Designing a nanobody against a DinB-like domain-containing protein

A surface that mixes broad aromatic rings with polar and charged groups poses two problems at once: a binder must cover the nonpolar faces, and it must offer partners to the polar atoms that it takes out of water. The site considered here, on a DinB-like domain-containing protein from Bacilli, sets tryptophans among histidines, asparagines and arginines, spread over helices and loops.

The target sequence, possibly one domain of the protein, is: MNKKEMLLEECETSLAALLNRINSIPTRKRSLSIEADQRDKNFRDVLMHVCEWQAMLERWYREGMDGDLPAMPAPGYKWRDLALLNQQIWTNYQDVTLHHALKKLKLSHARVIRLIECHTNEELTTKKHFKWTKSSDLYTYFAANTFQHYRWALKACDIIALKIEKNIRMEKVK

The starting nanobody is: EVQLVESGGGVVQPGGSLRLSCVASRISIGVGVDAWYRQTPGNQRDWLATINPFGLPYYADSVKGRFTVSRDNAKNTVYLQMNSLRPEDTALYYCRDEDGDYWGQGTLVTVSS

All structures and changes in binding described here are computed, and none is measured. Numbering runs sequentially along each chain, without an antibody scheme. Every substitution is in the nanobody, and each mutant is made from and compared with the best sequence so far, called the working design.

Mutant 1. N52->F places an aromatic ring in CDR2, where the asparagine rests against target W79. Predicted affinity is far lower. No reliable binding pose emerges, so crowding of the tryptophan by the larger side chain is only a possible explanation.

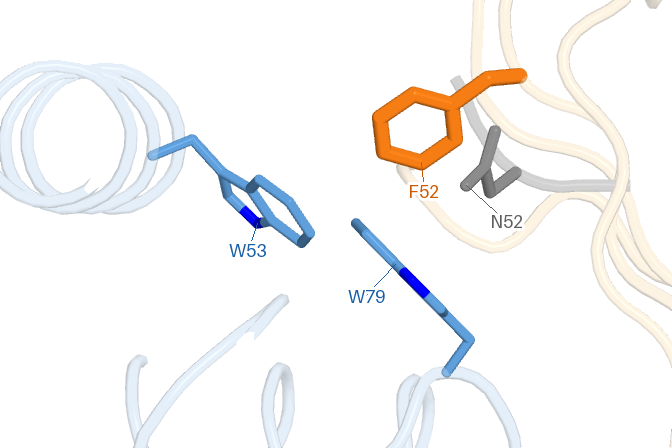
N52->F beside target W53 and W79, with the old side chain gray, the new one orange and target residues blue. Dashes in these pictures mark polar contacts in a single prediction; some don't hold up in repeat predictions, and the text doesn't count them.

Mutant 2. E98->Y replaces a CDR3 glutamate that lies against target L82 and hydrogen-bonds through its backbone to target N86. Predicted binding is essentially unchanged, and the glutamate stays. Tyrosine keeps the leucine contact but loses the hydrogen bond, suggesting that this position can do without a negative charge.

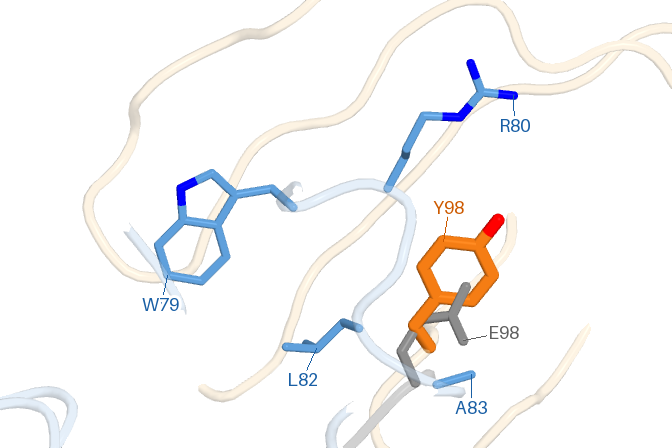
E98->Y near target W79, R80, L82 and A83.

Mutant 3. F54->R exchanges a CDR2 ring nestled among target W60, W79, T140, Y141 and A144 for a long, charged chain. The mutant is a much poorer predicted binder. It cannot be placed with confidence, plausibly because burying a charge in this largely nonpolar pocket is costly.

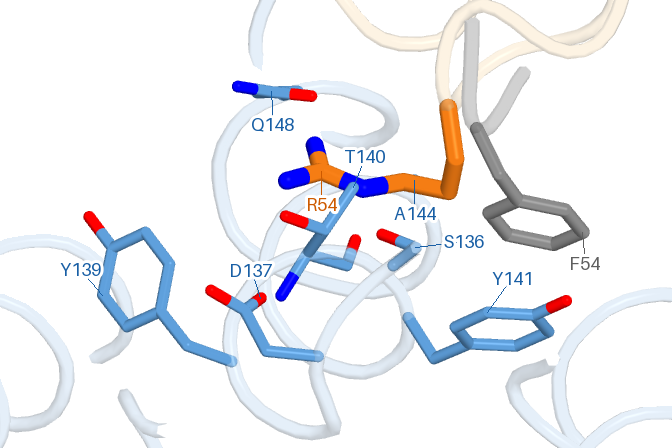
F54->R laid onto the earlier pose, near target residues including T140, Y141 and A144.

Mutant 4. T50->P alters a CDR2 residue that only grazes target W79 and R80. The modelled interaction gets far weaker, leaving no dependable pose. Such faint contacts cannot explain the loss, but proline restricts the backbone and lacks an amide hydrogen, so it may distort the base of CDR2.

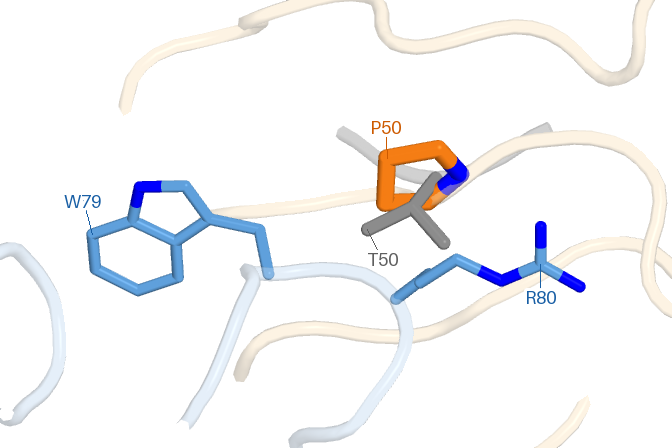
T50->P laid onto the earlier pose, beside target W79 and R80.

Mutant 5. R26->Y changes a CDR1 residue that brushes target K155, while Y58->I changes a CDR2 ring lying against target W79. Together they are predicted to impair binding. The pose is uncertain; loss of the aromatic contact is a reasonable suspect, but neither substitution is tested alone.

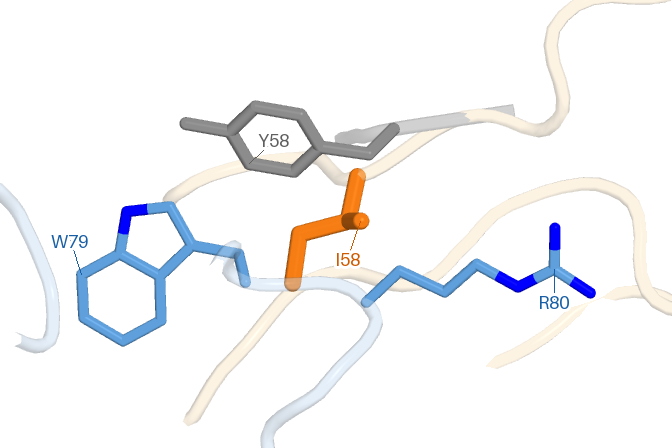
Y58->I beside target W79 and R80.

Mutant 6. V31->F enlarges a CDR1 residue touching target Q148, H149 and W152, and G100->S adds a side chain where CDR3 skims target R39 and W152. Predicted affinity is higher, and both enter the working design. The new ring contacts target W53, A144, N145 and H149, while the serine has no steady partner and nanobody D99 gains a salt bridge to target R39. Better filling of the space among the helices may be responsible, although the two effects cannot be separated.

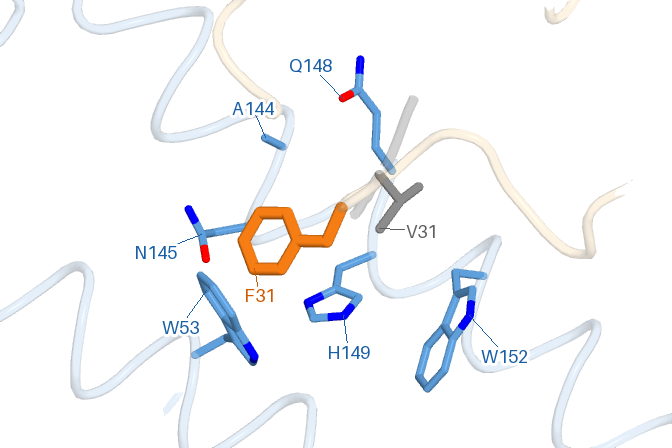
V31->F among target W53, A144, N145, Q148, H149 and W152.

Mutant 7. D99->N neutralizes the CDR3 aspartate, which now pairs with target R39, touches target L82 and hydrogen-bonds to target N86. The modelled interaction gets stronger, and the substitution is carried forward. Asparagine hydrogen-bonds to target H49 and H149, lies against target H49 and W152, and makes a backbone hydrogen bond to target R39. Nanobody S100 also gains a hydrogen bond to target W152. A neutral amide probably costs less than a carboxylate to bury among these rings.

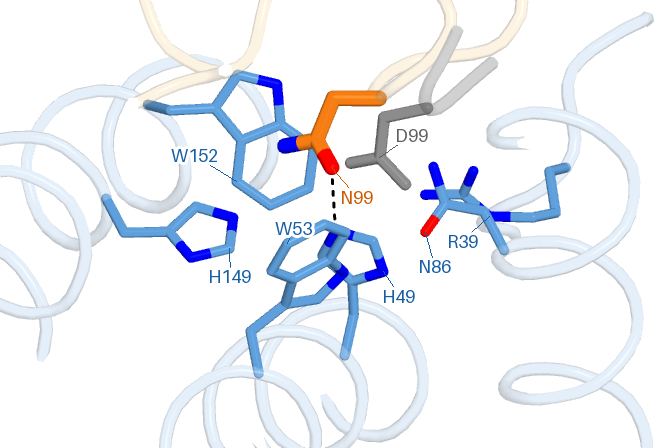
D99->N, with the old binder laid onto the new pose, near target residues including R39, H49, H149 and W152.

Mutant 8. F31->Y adds a hydroxyl to the ring that meets target W53, A144, N145 and H149. Predicted affinity hardly moves, so phenylalanine stays. Tyrosine retains only the contacts with target A144 and H149, and its hydroxyl appears to bring no net benefit.

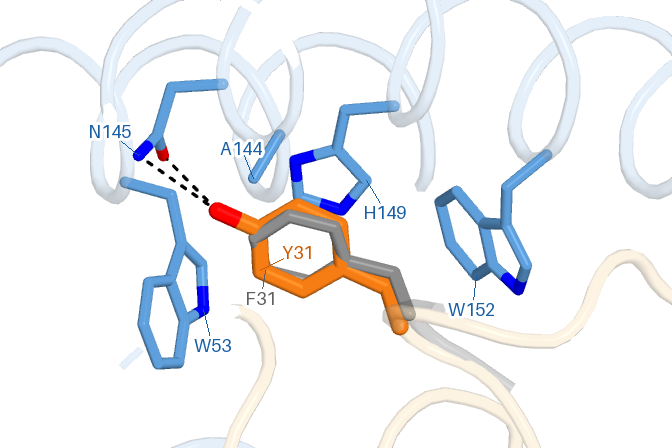
F31->Y among target W53, A144, N145, H149 and W152.

Mutant 9. S28->T modifies a CDR1 residue at the fringe of target W152 and K155, and N99->I replaces the amide bonded to target H49 and H149. The pair is predicted to impair binding greatly. Threonine gains a hydrogen bond to target K155; isoleucine still touches target H49 and W152 but loses both histidine bonds, and nanobody F31 parts from target W53. A branched hydrocarbon may fit poorly here, though the threonine could also contribute.

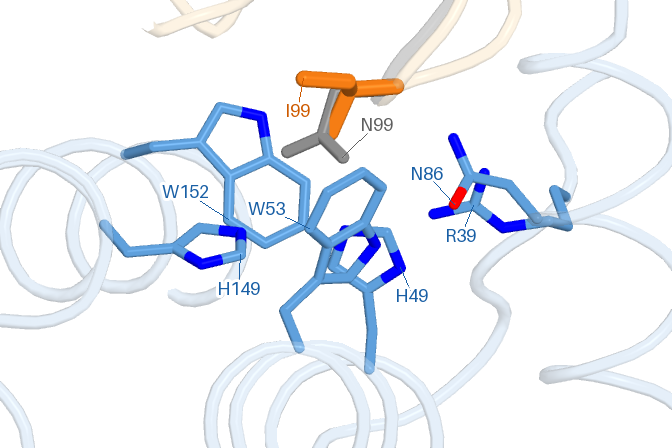
N99->I near target R39, H49, W53, N86, H149 and W152.

Mutant 10. S100->R puts a long cation in place of the serine that hydrogen-bonds to target W152. This is a far poorer predicted binder. Arginine finds no steady partner, and nanobody E98 loses its contacts with target L82, A83 and N86, which suggests a disturbance spreading along CDR3.

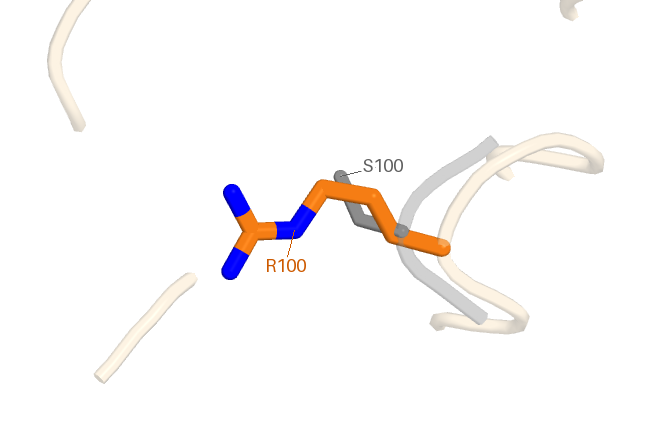
S100->R, with the old binder laid onto the new pose and no target residue close enough to draw.

Mutant 11. S100->A removes just the hydroxyl from the same partner of target W152. Predicted affinity is much lower. The hydrogen bond disappears, alanine only brushes target D37 and Q38, and nanobody E98 loses its bond to target A83. Since both a small and a large replacement fare badly, the hydroxyl itself probably matters.

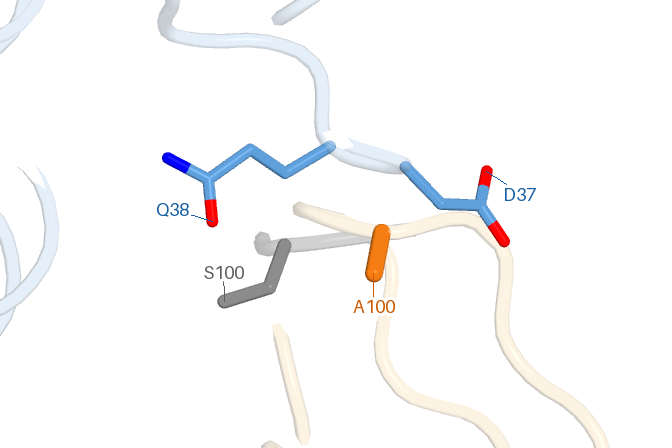
S100->A, with the old binder laid onto the new pose, beside target D37 and Q38.

Mutant 12. S28->D introduces an acid where serine grazes target W152 and K155, while F54->N shrinks the residue in the pocket around target W60, W79 and Y141. Predicted binding is about the same, and neither is kept. Asparagine touches only target Y141, whereas aspartate settles against target R151 and K155. A gain at this basic patch may offset lost packing, or the pocket may simply tolerate a small neutral residue.

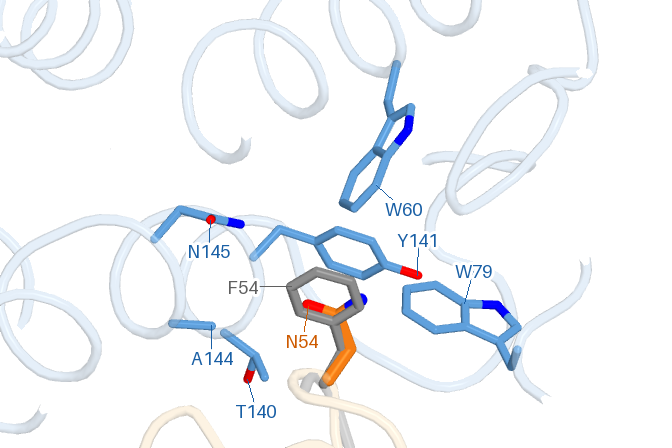
F54->N among target W60, W79, T140, Y141, A144 and N145.

Mutant 13. T50->L offers more hydrocarbon where threonine lightly meets target W79, R80 and L82. The modelled interaction gets weaker. Leucine does press against target W79 and R80, and CDR2 gains other contacts, but nanobody F31 loses target W53 and nanobody E98 loses its bonds to target A83 and N86. Closer packing in one loop seems to shift the others out of place.

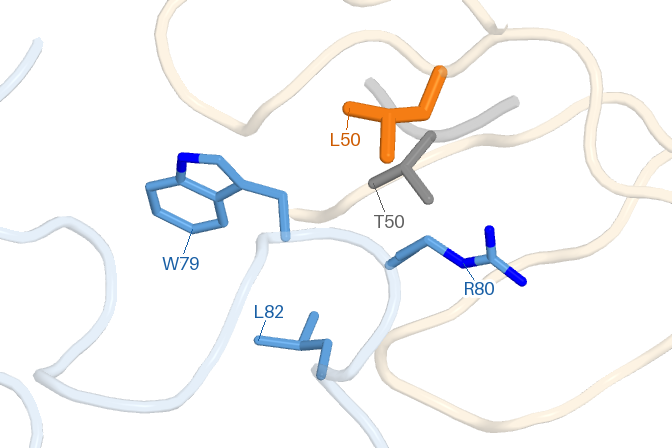
T50->L beside target W79, R80 and L82.

Mutant 14. S28->Y adds a ring at the edge of target W152 and K155, and F54->R puts arginine at the pocket lined by target W60, W79 and Y141. Predicted affinity is far lower, with no trustworthy pose. Arginine alone behaves this way in mutant 3, so it probably suffices to explain the result.

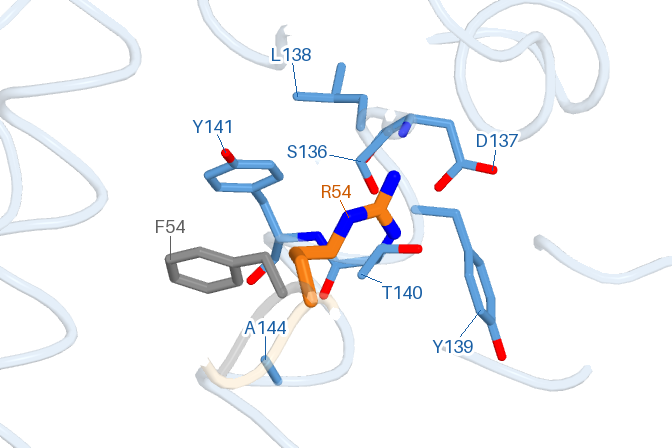
F54->R laid onto the earlier pose, near target S136 through Y141 and A144.

Mutant 15. N99->S shortens the side chain that bridges target H49 and H149 and touches target W152. The result is a poorer predicted binder. Serine makes only a glancing contact with target R39, and neighboring CDR3 residues lose hydrogen bonds to target Q38, N86 and W152. It is probably too short to anchor the loop.

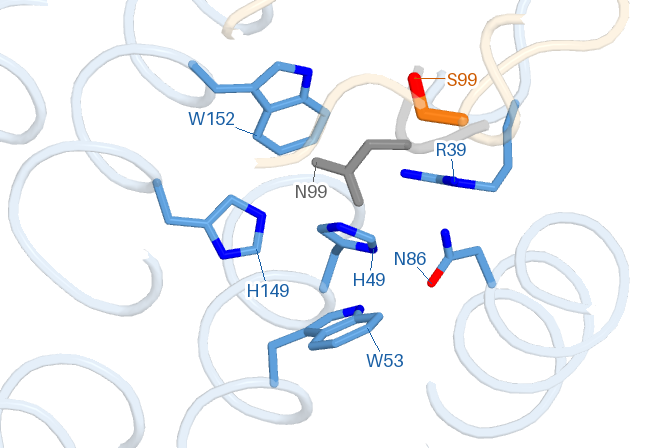
N99->S near target R39, H49, W53, N86, H149 and W152.

Mutant 16. N99->F trades the same histidine-bridging amide for an aromatic ring. The modelled interaction holds roughly steady, and asparagine is retained. Phenylalanine keeps the backbone bond to target R39 and lies against target H49, W53 and L82. This packing apparently compensates for the missing histidine bonds.

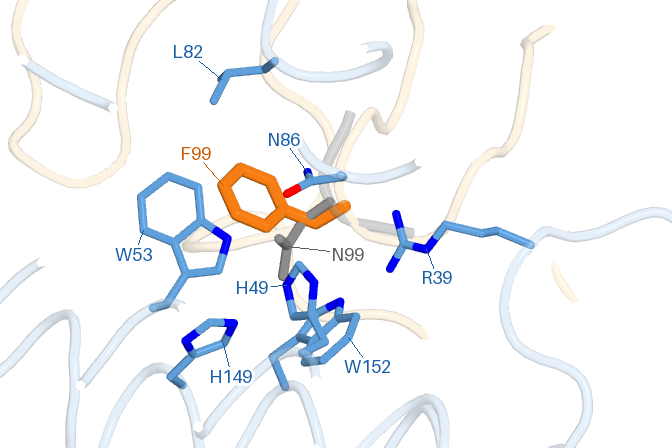
N99->F near target residues including R39, H49, W53 and L82.

Mutant 17. E98->S trims the glutamate that touches target L82, hydrogen-bonds to the backbone of target A83 and bonds through its own backbone to target N86. The substitution is predicted to improve binding and joins the working design. Serine fits against target L82 and A83 while preserving the bond to target N86. Because tyrosine also removes the charge, without benefit in the starting design, small size may matter more than neutrality.

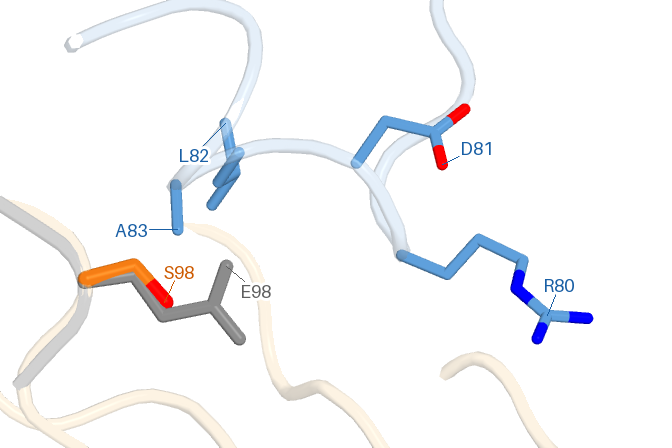
E98->S beside target R80, D81, L82 and A83.

Mutant 18. T50->M lengthens a residue now resting on target W79, and N99->Y replaces the amide held by target H49 and H149. The modelled interaction gets much weaker. Methionine keeps its tryptophan contact, while tyrosine keeps the backbone bond to target R39 but leaves target H49, H149 and W152 for target L82. Nanobody F31 also loses target W53 and N145. Added bulk at either position could be the cause.

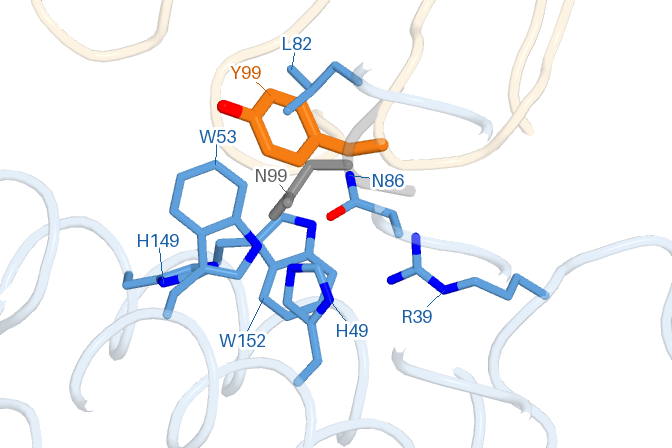
N99->Y near target residues including R39, H49, L82, H149 and W152.

The best design is mutant 17, which carries V31->F, E98->S, D99->N and G100->S. It has a confidently modelled interface and is a far better predicted binder than the starting nanobody.

Its sequence is: EVQLVESGGGVVQPGGSLRLSCVASRISIGFGVDAWYRQTPGNQRDWLATINPFGLPYYADSVKGRFTVSRDNAKNTVYLQMNSLRPEDTALYYCRDSNSDYWGQGTLVTVSS

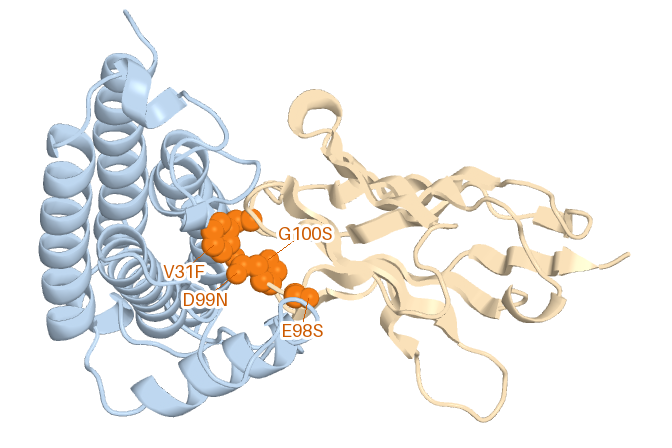
The final complex, with the target pale blue, the nanobody pale orange and the side chains that differ from the start as orange spheres.

Against this target, the predictions favor aromatic packing from CDR1 and CDR2 combined with compact, neutral, polar residues at CDR3 positions 98 to 100. In CDR1, a ring at position 31 suits the surface around target A144 and H149. In CDR2, nanobody T50, N52, P53, F54 and Y58 gather around target W79, while framework W47 meets target R80. The predictions disfavor proline or leucine at nanobody position 50, phenylalanine at 52 and arginine at 54.

In CDR3, they favor serine at 98 against target L82 and A83, asparagine at 99 between target H49 and H149, and serine at 100 bonded to target W152. Phenylalanine is a comparable alternative at 99, but shortening that residue to serine or losing the hydroxyl at 100 lowers predicted affinity. Extra bulk is best avoided wherever it gains a local contact at the expense of another loop's fit.